Scientist: I have two sequences to start from. The target is a DUF1871 domain-containing protein from Bdellovibrio, and this chain may be only one domain of it.
Target: MSDQTGYKEVLENLRRYLQHWDPVGVIPNLIKDGHAPSEYDSYAGPLYTLLASGASEEKVEEHLKQCLKYMGLHYVEKRDRAMAKSLHTYFKNSGF
The binder is a 63-residue minibinder, and it serves as the first parent sequence.
Starting binder: NSRRERRRLVRELRRLVAELARKYPPESPERQQAERTAEVVARQGSMLLIRVMSSAIRRLLAQ

This is the structural model for those sequences.
């Protein structure tokens, strides 16, 4: 069927991964204050494009480094390498 | 203007962080996390995030 349907489902899941990652540390408090947990939503599209291009885990890691730089944060190897692996594994297993 | 309001919100956030630091020791995970997040939010965050962080710190102080 439509690429639009598969794209939307994967994009939603990527939003959930980004919310769990939460490197700024704001998502739980946004929720507690009654706000949408949308802080990282603008990162999901570029991340999808990268994963769909067949990017290696290493390229996903480099991409997260750039995202962190834009947020004013430093890369934390244990946390952020684990997130890159999770994203890569998720997309590889999703069949997209 | 919105820049002046943002400065006021940042000043209040920093006051709350200072108050948190008087209540919790430097090695406290709650203090360390709040200090790190507040610094990022104060520099680059929206006014919404600044308000959310101030609320989070007020909740910690109320414990």
């Amino acid at each position: 069927m439509s690429d639009q349907t598969g794209y939307k489902e994967v994009l939603e899941n990527l939003r959930r991964y980004l919310q769990h990652w939460d490197p700024v540390g704001v998502i739980p408090n946004l929720i507690k204050d009654g706000h949408a947990p949308s802080e990282y939503d603008s990162y999901a599209g570029p991340l999808y494009t990268l994963l769909a291009s067949g990017a290696s885990e290493e390229k996903v890691e480099e991409h997260l480094k750039q995202c962190l730089k834009y947020m004013g944060l430093h890369y934390v190897e244990k946390r952020d390498r684990a997130m890159a692996k999770s994203l890569h594994t998720y997309f590889k297993n999703s069949g997209f | 203007n919105s820049r002046r309001e943002r400065r006021r919100l940042v000043r209040e956030l920093r006051r709350l962080v200072a108050e948190l630091a008087r209540k919790y020791p430097p090695e406290s995970p709650e203090r360390q996390q709040a200090e790190r997040t507040a610094e990022v939010v104060a520099r680059q965050g929206s006014m919404l995030l600044i308000r959310v962080m101030s609320s989070a710190i007020r909740r910690l102080l109320a414990q």
Where do the two meet?

Colleague: On the target, the site combines a helix carrying V26, N29, L30, K32 and D33 with a second helical stretch at Y70 and M71. Loops add P23, V24, G25, H35, E39, G72 and L73. So there is a greasy center, exposed backbone in the loops, and an acidic spot at D33 beside the basic K32. The binder covers this with its helices 2 and 3. Nothing here was measured in a laboratory: the structures and the binding outcomes are all computational predictions.

Scientist: Start in helix 2. Should Q to S at position 33 be considered a gain-of-binding substitution?

Colleague: No, binding is predicted to be neutral, and the parent sequence stays as it was. Q33 only grazes the target's V24 and G25, and the shorter S33 has no lasting contact. The model also loses Q44's hydrogen bond to the backbone of Y70 and V52's packing on D33. The ranking hardly moves, perhaps because Q33 contributes little to begin with.

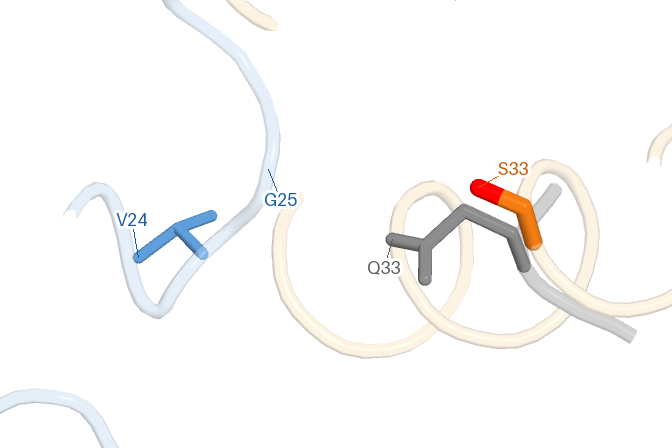
Q to S at position 33, with the old side chain in gray, the new one in orange and the target's V24 and G25 in blue. Here and below, any dashes link polar atoms that lie close in one sampled model; some don't hold up in repeat predictions, and the text doesn't count them.

Scientist: Imagine a mutant that differs from the parent sequence only by V to A at position 41, in helix 2, and R to Y at position 51, in helix 3. How does its affinity compare?

Colleague: Far lower than the parent's, as predicted, so the pair is dropped. The model finds no placement it trusts for this mutant, which leaves no new contacts to read. In the parent, V41 lightly touches the target's V24 and V26, while R51 has no steady partner. Those contacts don't explain so large a loss, and the two substitutions can't be separated.

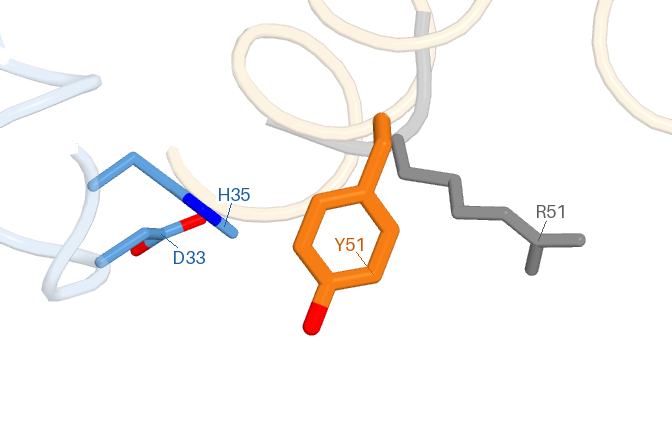
R to Y at position 51, laid onto the parent's pose, with the target's D33 and H35.

Scientist: What do V to Y at position 40, in helix 2, and L to K at position 49, in helix 3, do to affinity?

Colleague: Together they lower it, by a large predicted margin, and the parent stands. V40 packs on the target's V24 and L73, and L49 on V26, L30 and E39. No reliable pose replaces those contacts. A charged K is probably a poor fit for the greasy V26 and L30, though the bulkier Y40 may share the blame.

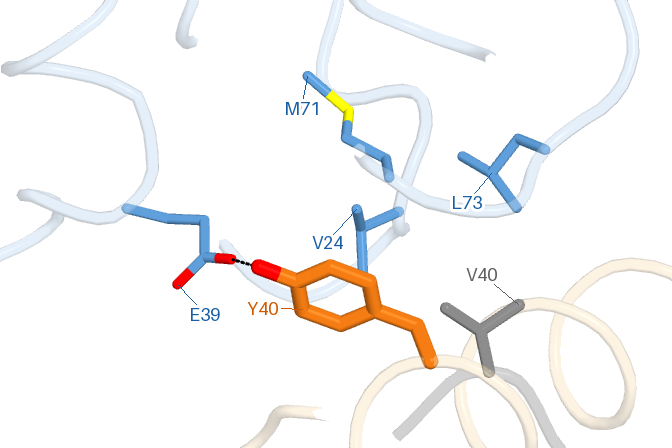
V to Y at position 40, near the target's V24, E39, M71 and L73.

Scientist: Report the expected outcome of M to L at position 53, in helix 3.

Colleague: Likely impaired, and heavily, relative to the parent sequence, which is kept. M53 only brushes the target's V26 and N29, and the mutant has no dependable pose. One greasy side chain replaces another here, so the contacts don't explain the size of the drop.

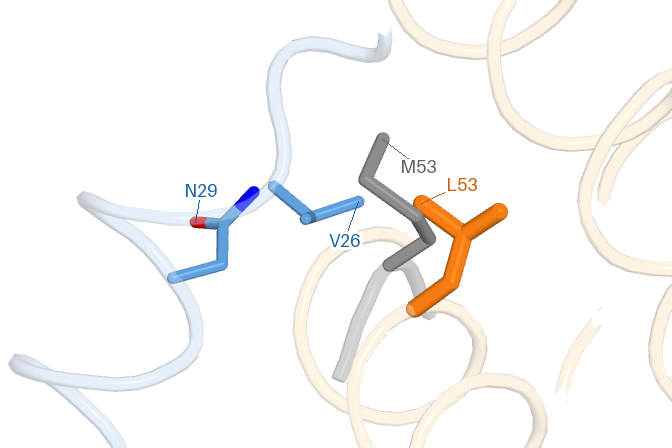
M to L at position 53, with the target's V26 and N29.

Scientist: Should T to D at position 37, in helix 2, be considered a gain-of-binding substitution?

Colleague: No, it is predicted to lose binding, by a wide margin, and it goes no further. T37's side chain hydrogen-bonds to the backbone of the target's V24 and also packs against that residue. With D37 the model can't place the binder with any certainty. A likely reason is that a negative charge sits badly against V24.

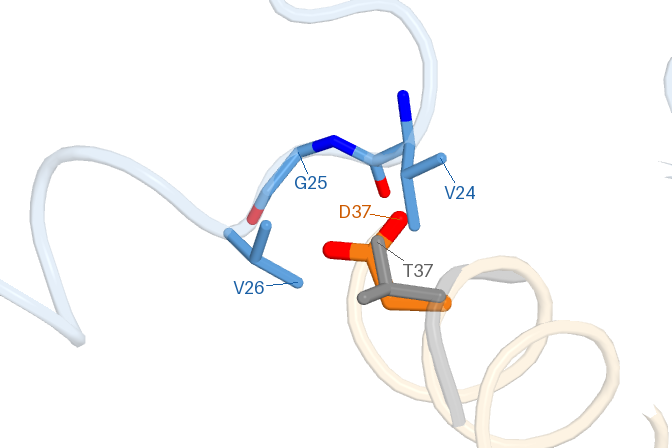
T to D at position 37, laid onto the parent's pose, with the target's V24, G25 and V26.

Scientist: Now two in helix 3: L to W at position 49 and R to H at position 59. How would that mutant's affinity compare?

Colleague: Much lower than the parent's, by prediction, so neither is carried forward. L49 packs on the target's V26, L30 and E39. R59 forms a salt bridge with D33, hydrogen-bonds to N29 and lies along K32, despite the like charges. The mutant has no trustworthy pose. The larger W and the weaker charge of H could each hurt, but the pair doesn't say which does.

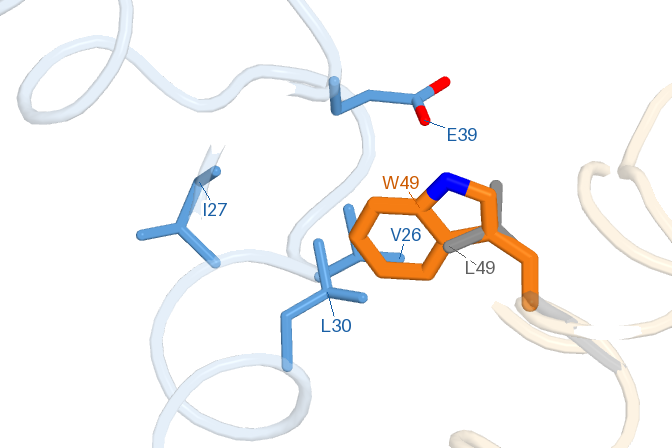
L to W at position 49, laid onto the parent's pose, with the target's V26, I27, L30 and E39.

Scientist: What does a triple change in helix 2 do: V to R at position 40, R to N at position 43, and Q to M at position 44?

Colleague: It lowers predicted affinity severely, and the parent sequence remains. V40 packs on the target's V24 and L73, R43 lightly meets G72, and Q44 hydrogen-bonds to the backbone of Y70. No usable pose emerges for the mutant. The set puts a charge where V40 meets greasy residues and removes a polar group at position 44, so either could plausibly contribute.

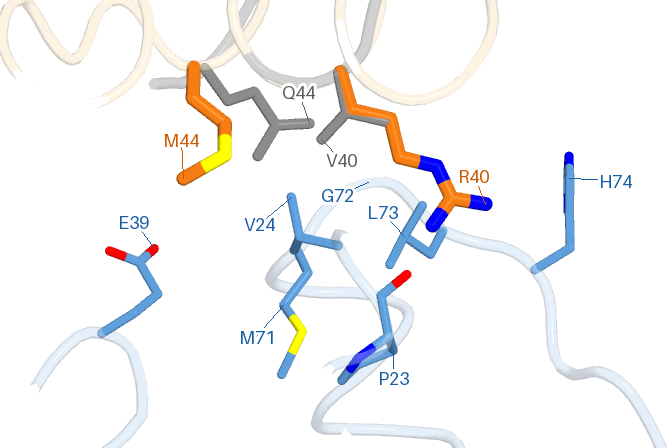
V to R at position 40 and Q to M at position 44, laid onto the parent's pose, near the target's P23, V24, E39, M71, G72, L73 and H74.

Scientist: Report the expected outcome of Q to N at position 44, L to V at position 49 and R to K at position 59.

Colleague: Likely impaired relative to the parent, again by a lot, so all three are set aside. These are conservative swaps, yet the model commits to no pose. Q44 reaches the backbone of the target's Y70, L49 packs on V26, L30 and E39, and R59 pairs with D33. N and V are both shorter than what they replace, so lost reach is a fair guess, but no single substitution can be blamed.

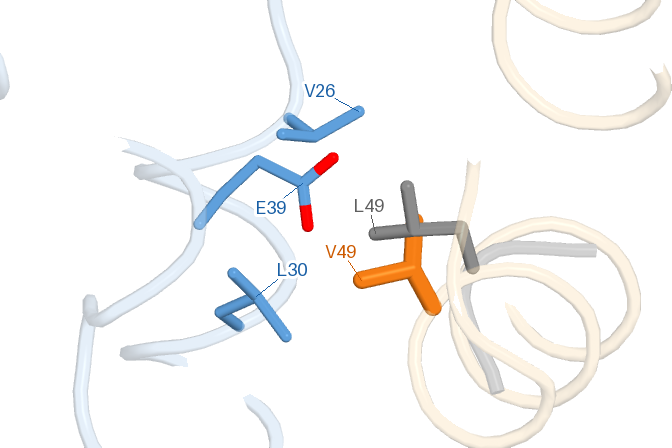
L to V at position 49, with the target's V26, L30 and E39.

Scientist: Should R to E at position 51, S to T at position 55 and R to H at position 59, all in helix 3, be considered gain-of-binding substitutions?

Colleague: No, the trio is predicted to lose binding, and the parent is retained. Here there is a pose, but a different one. H59 packs on the target's K85 instead of engaging N29, K32 and D33, and T55 touches Y17 rather than D33. E51, like R51, has no steady contact. Losing the salt bridge to D33 may help explain the shift, though three changes came at once.

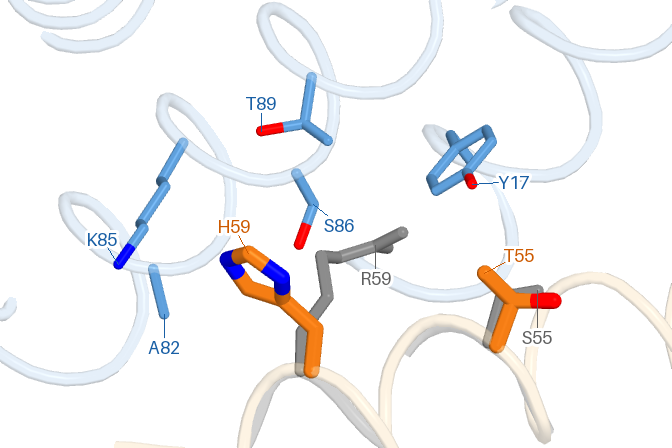
R to H at position 59 and S to T at position 55, the old binder laid onto the new pose, with the target's Y17, A82, K85, S86 and T89.

Scientist: Imagine a mutant with V to I at position 40, V to Q at position 41 and L to V at position 49. How does its affinity compare?

Colleague: It is predicted to be far lower than the parent's, so the parent is unchanged. V40 packs on the target's V24 and L73, V41 skims V24 and V26, and L49 covers V26, L30 and E39. None of the replacements gets a pose worth reading. The polar Q41 faces greasy neighbors, which may matter, but the set doesn't isolate it.

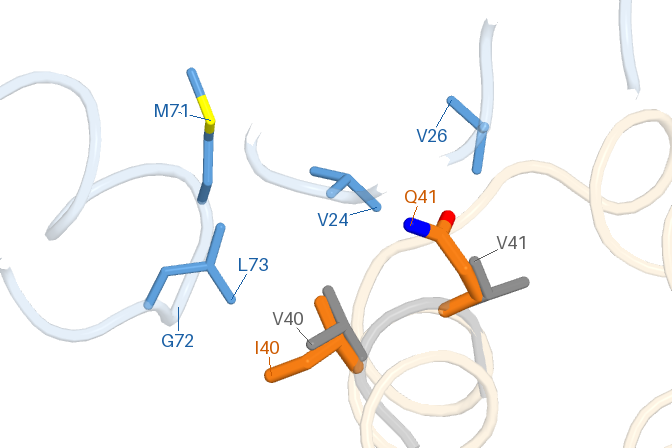
V to I at position 40 and V to Q at position 41, laid onto the parent's pose, with the target's V24, V26, M71, G72 and L73.

Scientist: What does this set do to affinity: S to D at position 28, in a loop, with R to H at position 36 and Q to R at position 44, both in helix 2?

Colleague: It raises predicted affinity, and this mutant becomes the new parent sequence. H36 gains a hydrogen bond to the backbone of the target's P23, where R36 had no steady contact. R44 keeps Q44's hydrogen bond to the backbone of Y70 and adds packing on G72. Position 28 touches nothing before or after. The longer R44 probably helps by covering more surface, but the gain belongs to the set.

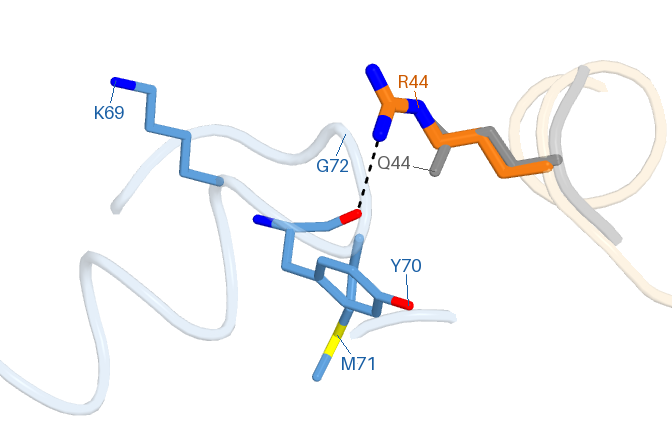
Q to R at position 44, with the target's K69, Y70, M71 and G72.

Scientist: On that new parent, report the expected outcome of V to Q at position 40 and R to Y at position 59.

Colleague: Likely impaired, with a large drop, so the parent keeps its place. V40 packs on the target's V24 and L73, while R59 holds its salt bridge to D33, a hydrogen bond to N29 and packing on K32. The mutant's pose can't be trusted. Y has no positive charge to offer D33, and Q is polar where V40 was greasy, so both are suspects.

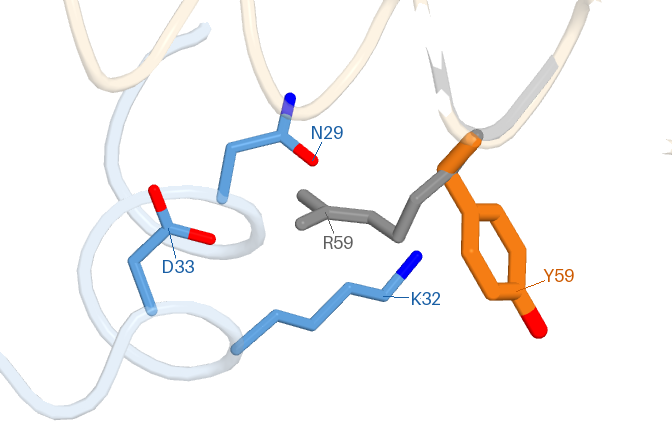
R to Y at position 59, laid onto the parent's pose, with the target's N29, K32 and D33.

Scientist: Should T to S at position 37, L to K at position 48 and A to V at position 56 be considered gain-of-binding substitutions?

Colleague: No, together they are predicted to lose a great deal of binding, and none is kept. T37 bonds to the backbone of the target's V24 and packs there, L48 packs on H35, and A56 lies against N29. The model offers no firm pose. S could still hydrogen-bond, so the charge at 48 or the added bulk at 56 may weigh more, but that is only a guess.

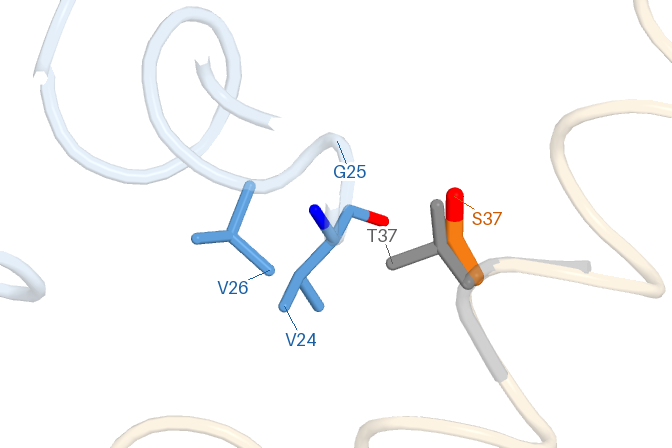
T to S at position 37, laid onto the parent's pose, with the target's V24, G25 and V26.

Scientist: Back to position 53, this time M to Q. How does that mutant's affinity compare?

Colleague: Higher than the parent's, as predicted, and Q53 is carried forward. M53 only brushed the target's V26 and N29, whereas Q53 hydrogen-bonds to N29. T37 also gains a hydrogen bond to the backbone of G25, while R59 gives up its own bond to N29. A polar side chain probably suits the polar N29, and here the substitution stands alone.

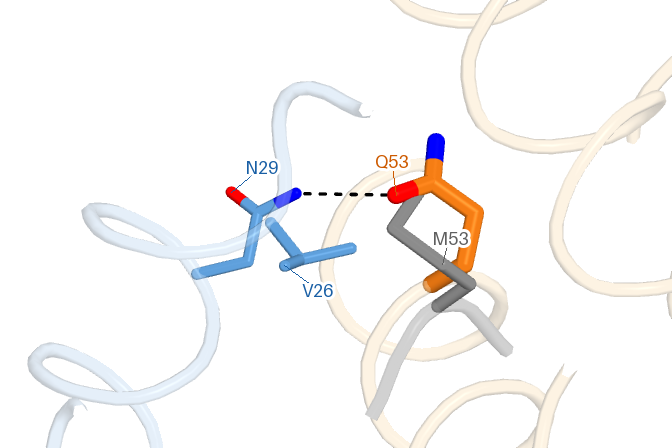
M to Q at position 53, with the target's V26 and N29.

Scientist: What does A to V at position 56, in helix 3, do on its own?

Colleague: It lowers predicted affinity sharply, and the parent stays. A56 packs closely on the target's N29, and with V56 no pose holds up. The extra bulk is the likely problem.

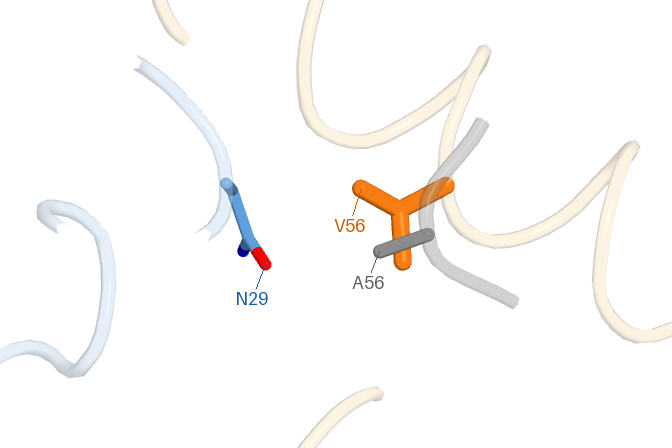
A to V at position 56, with the target's N29.

Scientist: And the opposite direction? Report the expected outcome of A to G at position 56 together with Y to R at position 24, in a loop.

Colleague: Likely improved relative to the parent, so this mutant takes over as the parent sequence. G56 touches N29 only lightly, and position 24 has no steady target contact either way. R59 regains its hydrogen bond to N29, while Q53 loses its own and V52 no longer packs on D33. The smaller G may leave R59 more room, but the two changes aren't separated.

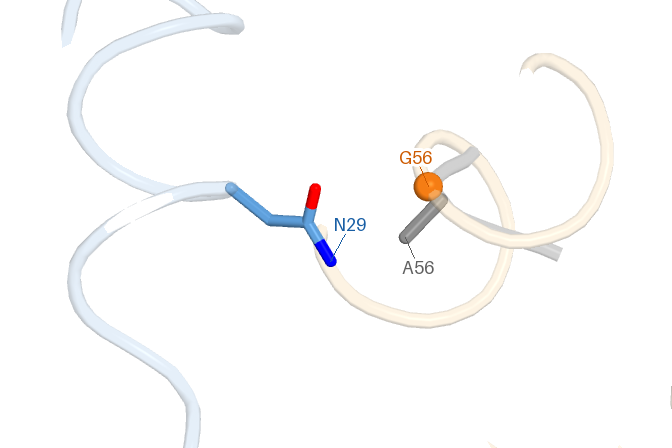
A to G at position 56, with the target's N29.

Scientist: Should H to V at position 36 and R to L at position 43, both in helix 2, be considered gain-of-binding substitutions?

Colleague: No, the pair is predicted to lose binding, and badly, so the parent holds. H36 hydrogen-bonds to the backbone of the target's P23, and R43 now does the same with G72. V and L have no side-chain group that can hydrogen-bond, which probably costs both links. The mutant has no reliable pose to confirm it.

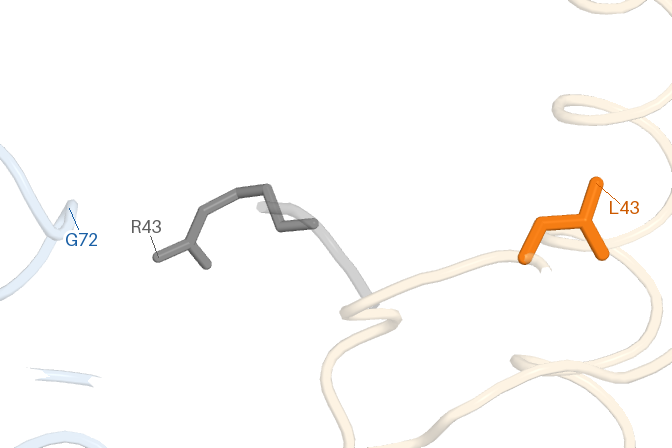
R to L at position 43, laid onto the parent's pose, with the target's G72.

Scientist: Imagine the parent sequence with only T to I at position 37. How does its affinity compare?

Colleague: Lower than the parent's, by prediction, so T37 stays. I37 packs on the target's G25 but loses the hydrogen bond to the backbone of V24, and H36 loses its bond to P23. L49 picks up packing on E39, and R59 no longer crowds K32, but neither seems to compensate. The greasy I can't replace T's hydrogen bond, which is the likeliest cause.

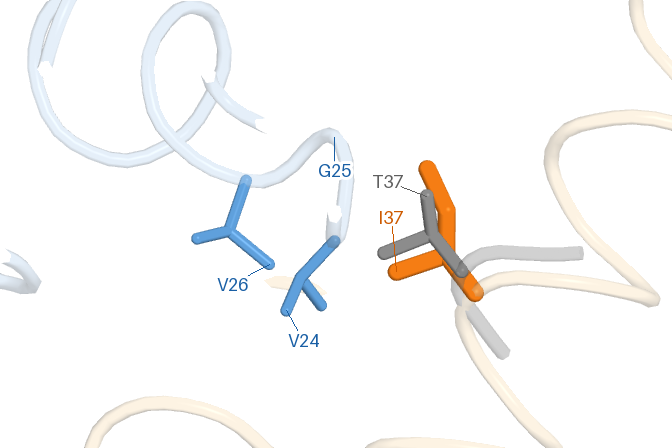
T to I at position 37, with the target's V24, G25 and V26.

Scientist: So which sequence ends up best?

Colleague: The one with R24, D28, H36, R44, Q53 and G56, predicted to be far better than the starting binder.
Final binder: NSRRERRRLVRELRRLVAELARKRPPEDPERQQAEHTAEVVARRGSMLLIRVQSSGIRRLLAQ

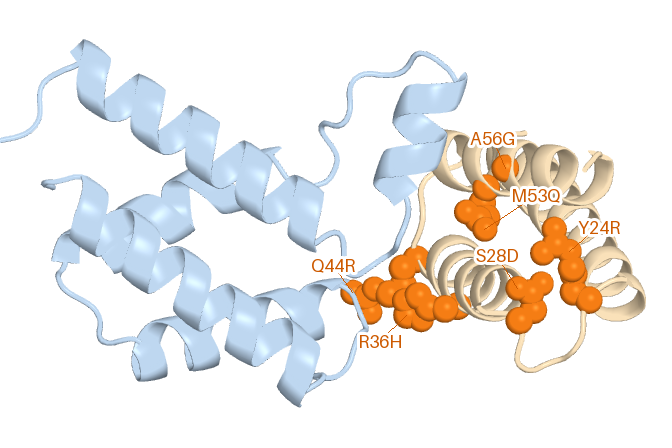
The whole final complex, target in pale blue and binder in pale orange, with the side chains that differ from the start as orange spheres.

Scientist: What does this target want from a binder, then?

Colleague: The predictions favor a greasy core with polar side chains around it. V40 sits on V24 and L73, L49 and V52 on V26, N29 and L30, and L48 on H35. Every replacement tried at 40, 48 or 49 falls in a losing set, even I at 40 and V at 49, though none was tested alone.

Around that core, the target's loop backbone wants side chains that can hydrogen-bond. T37 serves V24, and both D and I lose there on their own. H36 reaches P23, R43 reaches G72, and R44 reaches Y70 and M71. The support for H36 and R44 comes from a winning set, and for R43 from losing ones, so it is less direct.

At the acidic end, R59 pairs with D33 and bonds to N29. H, K and Y there appear only in losing sets, and K's failure hints that positive charge alone may not be enough.

Near N29, keep position 56 small: V loses by itself, while G sits in a winning pair. At 53, Q wins alone and L loses alone, although Q53's bond to N29 is gone from the final model. Above all, avoid bulk at 56, a negative charge at 37, and charged groups against the greasy center.